Student: The target is a calcium-binding protein from Pseudomonas, with this sequence: MASTVKQIKFADGLVFDVGQVQSRIITQGTNGNDQITGSLSADVIKGGAGADALSGDGGNDQLYGEEGDDLLYGNDGDDLIDGGAGNDSLFGGAGADTFRFGKGYGTDLIGSADVESNRLDTADPIDIQSSEVTFSRVSDDLVINLTNSNDKLTISYFFQPWCIGQHSKADQICRWPGL

The starting nanobody, numbered sequentially like the target, is: EVQLLESGGGLVQAGDSLRLSCAASGRTRGILAMGWFRQAPGKEREFVAAILLAGPKTYYADSVKGRFTISRDNAKNTVYLQMNSLKPEDTAIYYCAAIVFDYSDYPSDPDYYQYWGQGTQVTVSS

This is the structural model for those sequences.
């Protein structure tokens, strides 16, 4: 739908067009279960309480699930993905994504990695020293446990080679996750 | 492991509606997207519809656009395919499938789906 307001002019002489306004919006969900998709520009999306489903779409996005069991998908771009409290499912998509995790974050899962690019995703434990974590393998997943806590971060399929072409043996492309 | 169970198939007349359900169980938190494929006798499996579980993005084959609607209930780990205005050419086994790796935006390619249901028969008589 076309906008009727195309510019915002300020007393200091600055003029924002639609794109400049969109890049400054913080999209806030409710205390209920929300479904929110961002724009093709950098977005800041906050789910609020409830079980939310957030997608950044394009651009370098910041996704915050906050309270509740949330599902976050960065999609394209270099995204910051912060599930918050609750048991969250986090997907980076394409690009170099950062997954935040910390004390009180509950049991979170990073569900995918991008096979098509040589991107480098980062887990960013907030205020966590390396001495405060242990690592274990559960099936093909890497589990990062916080000591003295029930908080953990699971990186799905960390130890499984990823293959495309399950229908054709000759067309399979395989690589190890985390490279 | 993810297990997918389709339901809702059956025999209907042309012009009727059916709603298929696909319930996911097992390791459902790792599912990024779910979709429906169909296979008529003697034909290759063809894409019908898919939906991302994060956000409202949906995909449809041209042959079903405007007639079929895919939807989801994330709390129940279930996707639905509402099939309206059914035609005899819609007769097929309908398969639910799930993506757990994000290889790209190719939701119509069955090779990107890691888990498949056993299928449910839809038969549309003229």
């Amino acid at each position: 739908m076309a906008s009727t307001v195309k510019q915002i002019k300020f007393a200091d002489g600055l003029v924002f067009d639609v794109g400049q306004v969109q890049s400054r919006i913080i999209t806030q969900g409710t205390n209920g279960n929300d479904q929110i998709t961002g724009s093709l520009s950098a977005d800041v999306i906050k789910g609020g309480a409830g079980a939310d489903a957030l997608s950044g779409d394009g651009g370098n996005d910041q996704l915050y699930g906050e309270e509740g069991d949330d599902l976050l998908y960065g999609n394209d771009g270099d995204d910051l993905i912060d599930g918050g409290a609750g048991n969250d499912s986090l997907f980076g998509g394409a690009g170099a994504d950062t997954f935040r995790f910390g004390k009180g974050y509950g049991t979170d899962l990073i569900g995918s990695a991008d096979v098509e690019s040589n991107r480098l995703d980062t887990a960013d434990p907030i205020d966590i020293q390396s001495s405060e974590v242990t690592f274990s393998r559960v099936s093909d997943d890497l589990v990062i446990n916080l000591t003295n806590s029930n908080d953990k971060l699971t990186i799905s399929y960390f130890f499984q080679p990823w293959c495309i072409g399950q229908h054709s043996k000759a067309d399979q492309i395989c690589r190890w996750p985390g490279l | 492991e993810v297990q997918l169970l389709e339901s809702g198939g059956g025999l209907v007349q042309a012009g009727d509606s059916l709603r298929l359900s696909c319930a996911a169980s097992g390791r459902t938190r790792g599912i990024l997207a779910m979709g429906w494929f169909r296979q008529a006798p003697g034909k290759e499996r063809e894409f019908v519809a898919a939906i991302l579980l994060a956000g409202p993005k949906t995909y449809y084959a041209d042959s079903v656009k405007g007639r079929f609607t895919i939807s989801r209930d994330n709390a129940k780990n279930t996707v639905y395919l509402q099939m309206n205005s059914l035609k005899p050419e819609d007769t097929a086994i309908y398969y639910c499938a799930a993506i757990v790796f994000d290889y790209s935006d190719y939701p119509s390619d069955p090779d990107y789906y890691q888990y498949w249901g056993q299928g449910t028969q839809v038969t549309v008589s003229s």

Tutor: All structures and binding effects here come from computer modelling, not from measurement.

Student: What does Gly30Asn do in the nanobody's CDR1?

Tutor: Predicted affinity increases, and this mutant becomes the baseline. Glycine only grazes the target's Phe91 and Leu109, whereas asparagine hydrogen-bonds to target Ser156 and the Gly111 backbone and rests against Tyr157. The pose shifts, costing binder Arg27 its bond to Ser156 and CDR3 some packing, but the new amide apparently more than compensates.

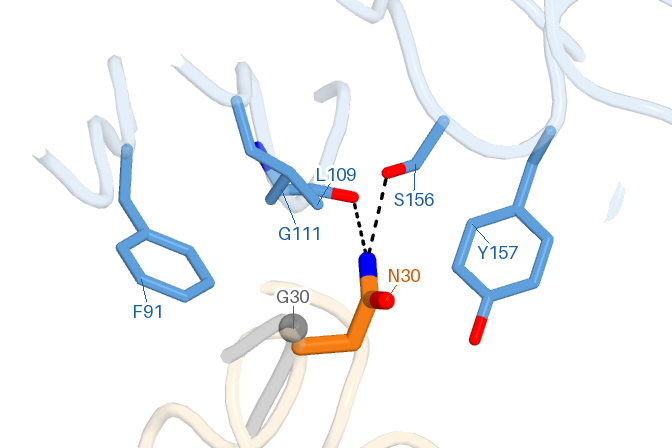
Gly30Asn, with the old residue gray, the new one orange, and target residues including Gly111, Ser156 and Tyr157 blue. In every panel, a dashed line is a polar contact in that particular model; the text follows the consensus of the predictions, so the two can differ.

Student: What about Arg29Asp in CDR1 with Phe101Tyr in CDR3?

Tutor: Computed binding drops sharply, and no reliable pose emerges. In the baseline, Arg29 hydrogen-bonds to target Ser89 and the backbones of Asp88 and Thr107, while Phe101 lies against target Tyr157 and Ile173. Aspartate is shorter than arginine and cannot donate those side-chain bonds, which makes it a suspect, though the two replacements come together.

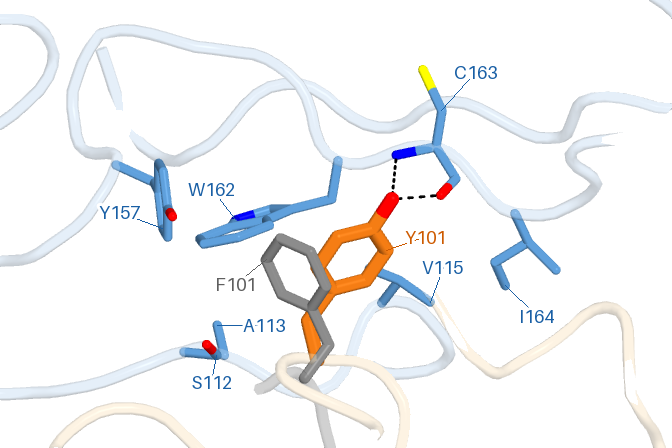
Phe101Tyr near target Val115, Tyr157 and Trp162.

Student: How does Leu32Tyr/Ala54Val/Asp109Thr fare?

Tutor: It is far inferior by the score, with no dependable placement. Leu32 in CDR1 sits against target Tyr73 and Phe91, and Ala54 in CDR2 against target Leu71 and Tyr73. Larger side chains may crowd this hydrophobic patch. Asp109 in CDR3 has no steady contact to lose, but the three effects cannot be separated.

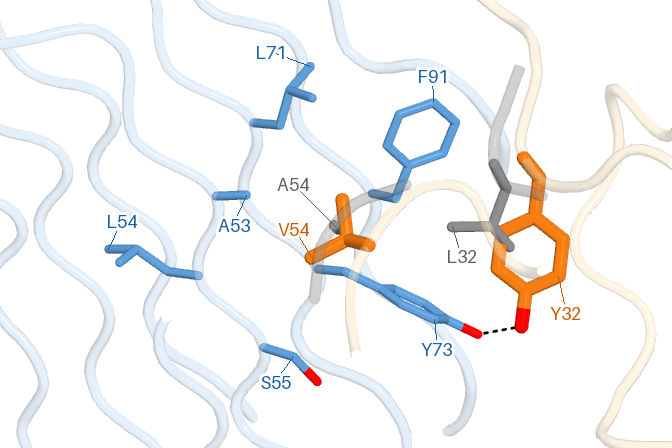
Ala54Val and Leu32Tyr beside target Leu71, Tyr73 and Phe91.

Student: And Arg29Tyr/Phe101Val/Asp102Met?

Tutor: That is a large predicted loss, and the binding mode becomes uncertain. It removes the binder's Arg29 guanidinium group, its Phe101 ring, and the Asp102 carboxylate that hydrogen-bonds to target Tyr73. Any of these could matter.

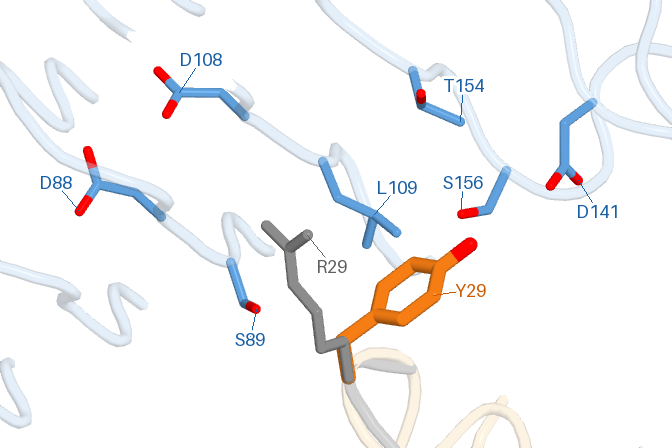
Arg29Tyr, laid onto the baseline pose, near target Asp88, Ser89 and Leu109.

Student: What happens with Phe101Tyr/Tyr112Phe, both in CDR3?

Tutor: Computed binding is about unchanged, so the baseline stays. Tyr101 keeps the contact with target Tyr157 and trades Ile173 for a hydrogen bond to Gln160. Binder residue 112, previously without a steady partner, now meets target Ile164. Since Tyr101 is tolerated here, Arg29Asp looks the likelier cause of the earlier loss.

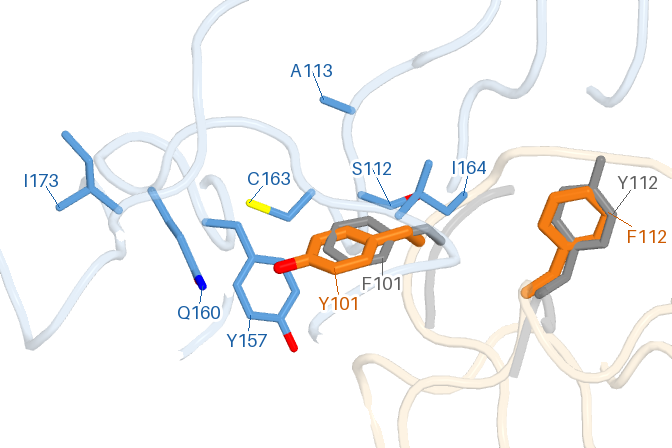
Phe101Tyr and Tyr112Phe with target Tyr157, Gln160 and Ile164.

Student: What does Leu32Thr do alone?

Tutor: Predicted affinity decreases steeply, and the nanobody has no convincing pose. Threonine is shorter, more polar and branched near the backbone, so it probably cannot cover the target's Tyr73 and Phe91 rings as leucine does. With only one replacement, the loss can be assigned to this position.

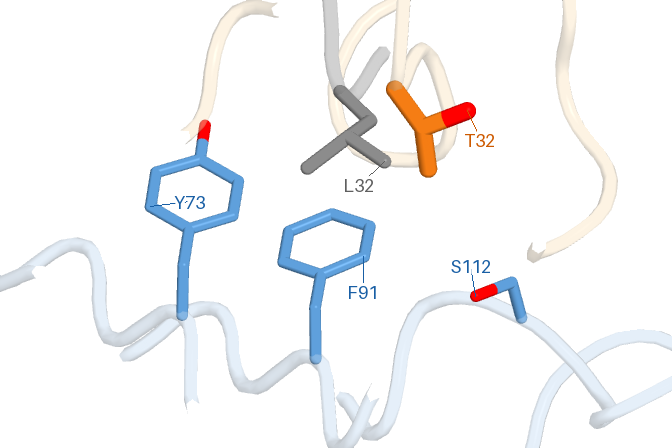
Leu32Thr beside target Tyr73 and Phe91.

Student: How about Ala54Gly/Tyr103Ser?

Tutor: It is expected to hurt badly, and the complex cannot be modelled with confidence. Binder Ala54 gives up the methyl group that touches target Leu71 and Tyr73, and Tyr103 in CDR3 gives up the ring that touches target Ile173. Both remove nonpolar surface, and either could be responsible.

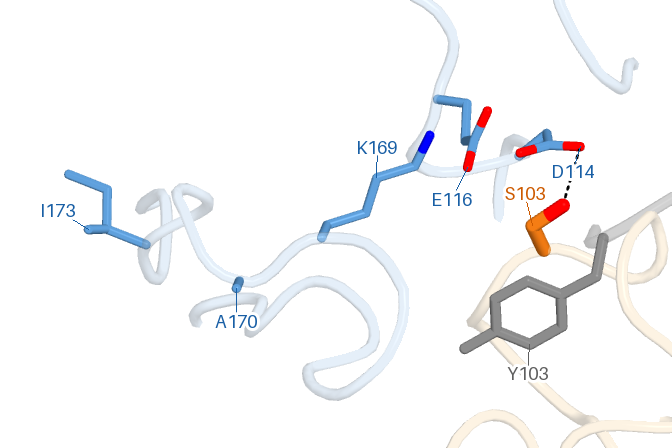
Tyr103Ser near target Glu116, Lys169 and Ile173.

Student: What comes of Leu52Ile in CDR2 with Ser104Gly/Asp109Pro in CDR3?

Tutor: The mutant is superior by the score, and all three replacements enter the baseline. Ile52 leans on target Tyr73 just as leucine does, and neither Gly104 nor Pro109 has a steady partner. The pose shifts, and binder Asn30 loses its bond to the target's Gly111 backbone. The contacts do not explain this gain, though glycine and proline might reshape the loop.

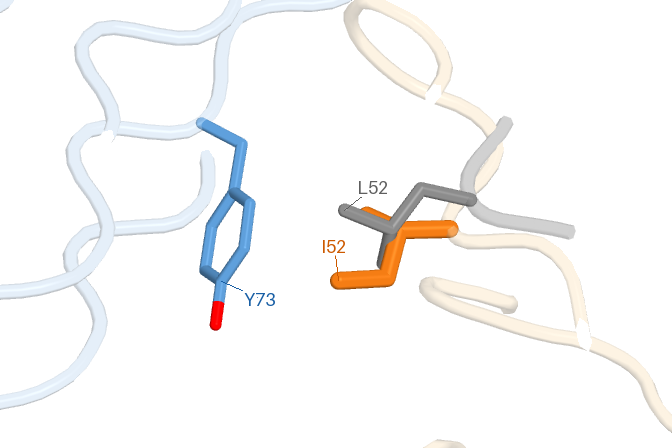
Leu52Ile against target Tyr73.

Student: And Pro56Thr in CDR2 with Phe101Trp?

Tutor: Computed binding goes up, and both are carried forward. Thr56 keeps proline's contact with target Gln35 and its backbone hydrogen bond to Thr37, while adding a second bond to Thr37. Phe101 by now touches target Val115 and Trp162, whereas the broader tryptophan spans Ala113, Tyr157, Pro161 and Trp162. Both the hydroxyl and the larger ring plausibly contribute, but neither is isolated.

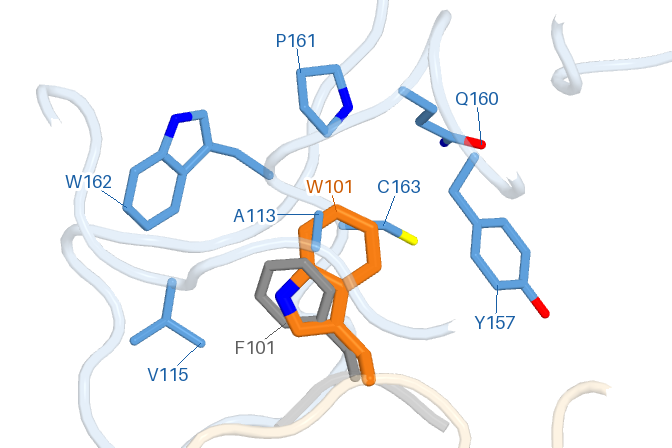
Phe101Trp among target Ala113, Tyr157, Pro161 and Trp162.

Student: What if that position then changes by Thr56Tyr?

Tutor: Predicted affinity decreases. Tyrosine still touches target Gln35, but both hydrogen bonds to Thr37 disappear, as does the backbone bond between binder Gly55 and target Ala53. The bulky ring probably keeps this turn from lying close to the target's strands.

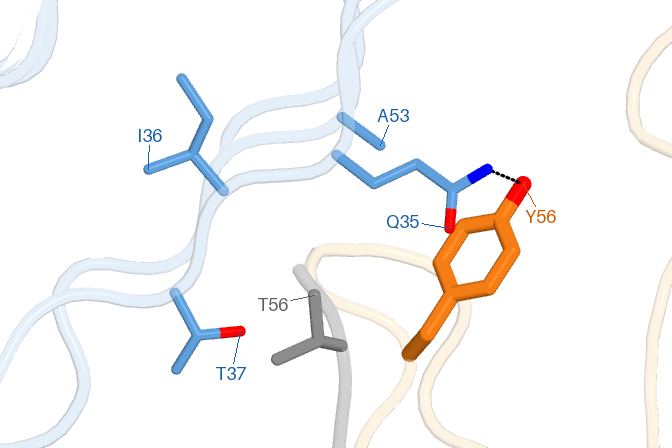
Thr56Tyr near target Gln35, Thr37 and Ala53.

Student: How does Trp101His/Asp102Leu compare?

Tutor: It is inferior by the score. Histidine keeps target Tyr157 and Trp162 but no longer reaches Ala113 or Pro161. Leucine touches target Tyr73 and Ala113, yet cannot accept the hydrogen bond from Tyr73. The smaller ring, the missing bond or both may account for the loss.

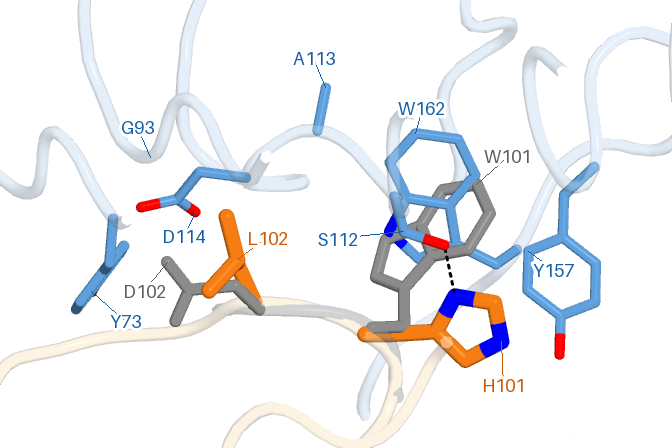
Trp101His and Asp102Leu with target Tyr73, Ala113, Tyr157 and Trp162.

Student: What about Arg29Ser/Tyr103Phe/Tyr112Gly?

Tutor: Computed binding goes far down, leaving no trustworthy pose. Serine is probably too short to reproduce the binder's Arg29 network with target Asp88, Ser89 and Thr107, or its packing against Asn87 and Leu109. Binder Tyr103, which lies on target Ile164, keeps a ring, and Tyr112 only brushes target Lys169. Suspicion therefore falls on position 29, although it never changes alone.

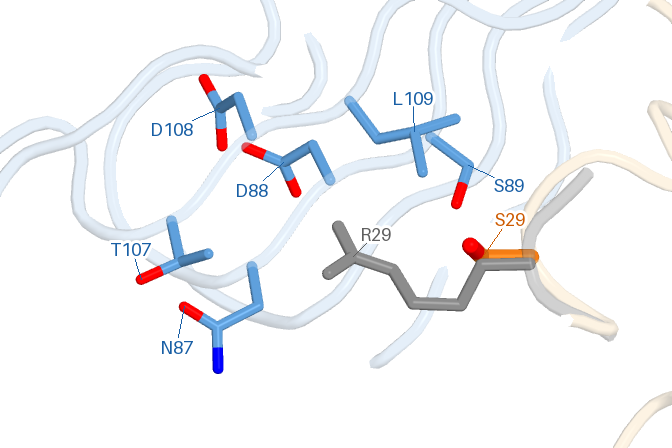
Arg29Ser, laid onto the baseline pose, near target Asp88, Ser89 and Thr107.

Student: What does Gly55Ile do in CDR2?

Tutor: It brings a large predicted loss, with the placement left unresolved. The glycine's backbone hydrogen-bonds directly to that of target Ala53. A branched side chain may obstruct that close approach, or strain a turn that needs glycine's flexibility.

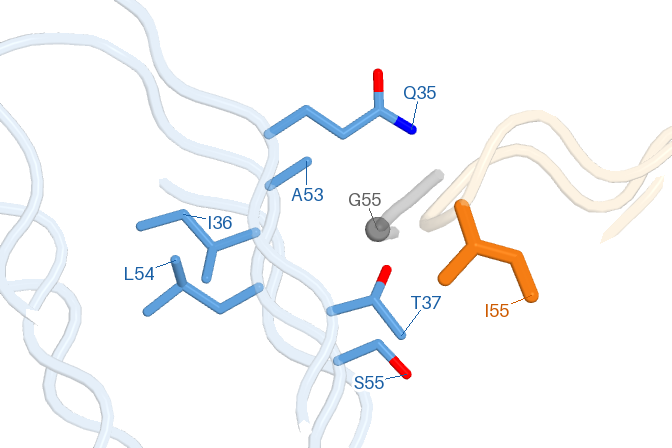
Gly55Ile near target Thr37, Ala53 and Ser55.

Student: And Arg27Gly/Tyr115Arg?

Tutor: This mutant is much inferior by the score and lacks a credible pose. Arg27 in CDR1 forms a salt bridge with target Asp141 and lies against Tyr157, and glycine can supply neither side-chain contact. Tyr115 in CDR3 only skims the same target tyrosine, though its replacement may contribute too.

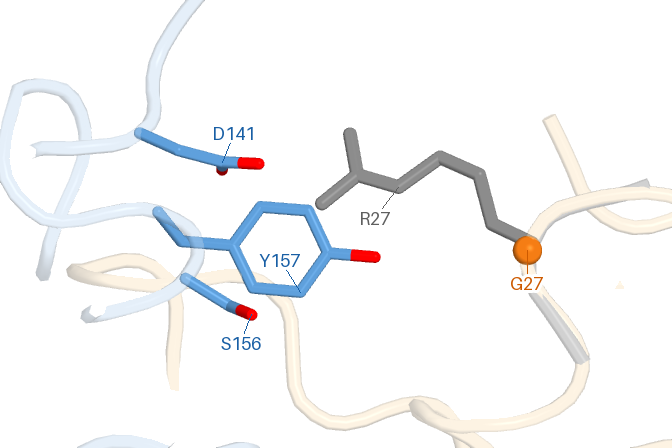
Arg27Gly, laid onto the baseline pose, with target Asp141, Ser156 and Tyr157.

Student: How does Asn30Ser turn out?

Tutor: It is expected to hurt. Asparagine hydrogen-bonds to target Ser156 and fits against Leu109 and Tyr157, while serine makes only glancing contact. Binder Arg27 regains its bond to Ser156, but Trp101 swaps target Trp162 for Cys174, and binder Tyr103 loses target Ile164. With both glycine and serine ranking below asparagine, this site seems to need a polar side chain with enough reach.

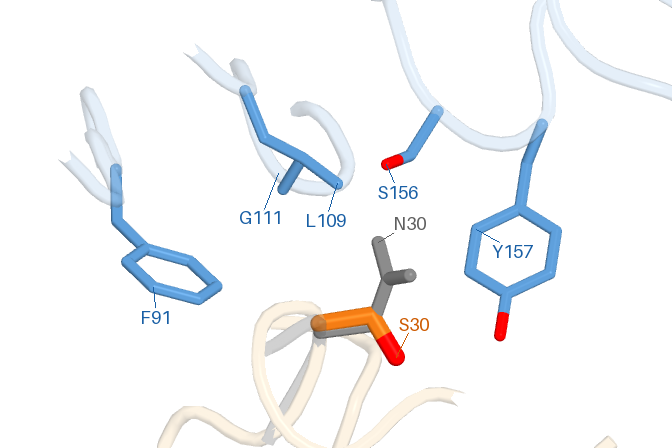
Asn30Ser with target Leu109, Ser156 and Tyr157.

Student: What about Ile31Trp in CDR1 with Tyr112His?

Tutor: Predicted affinity decreases greatly. Binder residue 31 hardly touches target Phe91 either way, and residue 112 loses only a faint contact with target Lys169. These contacts explain little. Binder Asn30 does lose its bond to target Ser156, so the neighbouring tryptophan may disturb CDR1.

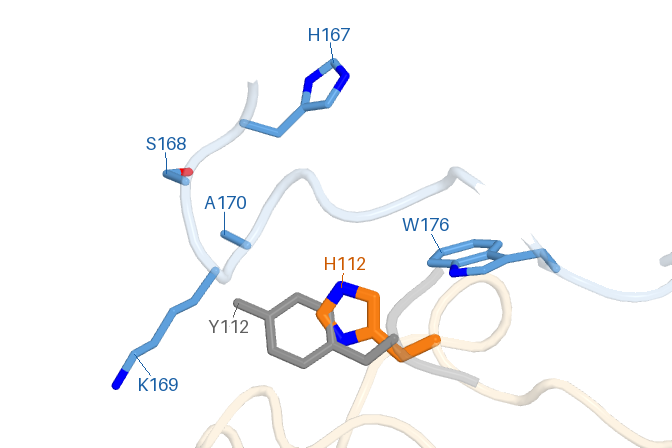
Tyr112His near target His167, Lys169 and Trp176.

Student: And Arg27Thr?

Tutor: Computed binding falls a long way. The salt bridge to target Asp141 and the contact with Tyr157 both vanish, threonine finds no steady partner, and the pose shifts. This single replacement suggests that arginine's length and charge matter here, which also fits the Arg27Gly mutant.

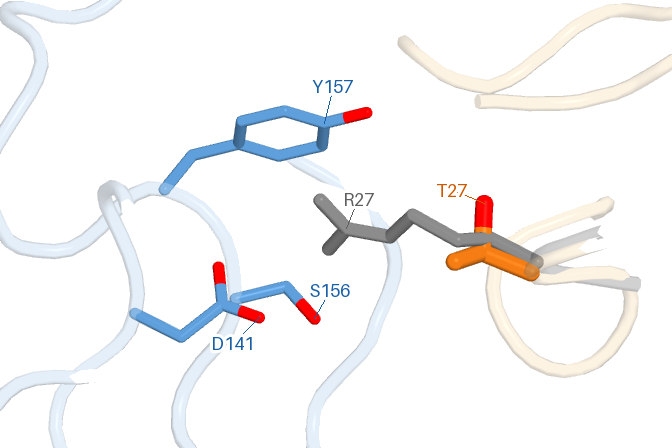
Arg27Thr with target Asp141, Ser156 and Tyr157.

Student: Which design comes out best overall?

Tutor: The one carrying Gly30Asn/Leu52Ile/Pro56Thr/Phe101Trp/Ser104Gly/Asp109Pro. It is far superior to the start by the score, and its interface is confidently modelled. Its sequence is: EVQLLESGGGLVQAGDSLRLSCAASGRTRNILAMGWFRQAPGKEREFVAAIILAGTKTYYADSVKGRFTISRDNAKNTVYLQMNSLKPEDTAIYYCAAIVWDYGDYPSPPDYYQYWGQGTQVTVSS

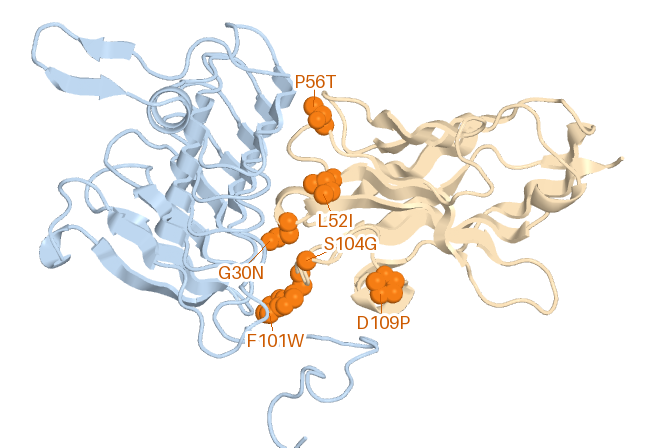
The final complex, with the target pale blue, the binder pale orange, and side chains that differ from the start as orange spheres.

Student: So what does this target want from a binder?

Tutor: In CDR1, the predictions favor Arg27 to pair with target Asp141, Asn30 to reach target Ser156, and Leu32 to cover target Tyr73 and Phe91. Single replacements support each of these. They also favor keeping Arg29 for its hydrogen bonds around target Ser89, though that evidence comes from combined mutants.

In CDR2, they favor a close fit: Ile52 and Ala54 against target Tyr73, Gly55 against the target's Ala53 backbone, and a small hydrogen-bonding residue such as Thr56 beside target Thr37. The final model also pairs binder Lys57 with target Asp57 and framework Arg72 with target Gln35, but neither is tested.

In CDR3, the favored combination is a large aromatic at 101 against target Tyr157 and Trp162, an acceptor at 102 for target Tyr73, and a ring at 103 on target Ile164, although none of these is varied alone. Gly104 and Pro109 accompany a predicted gain without steady contacts of their own.

The predictions argue against giving up either CDR1 arginine, shortening the side chains at 30 or 32, and adding bulk at 55 or 56.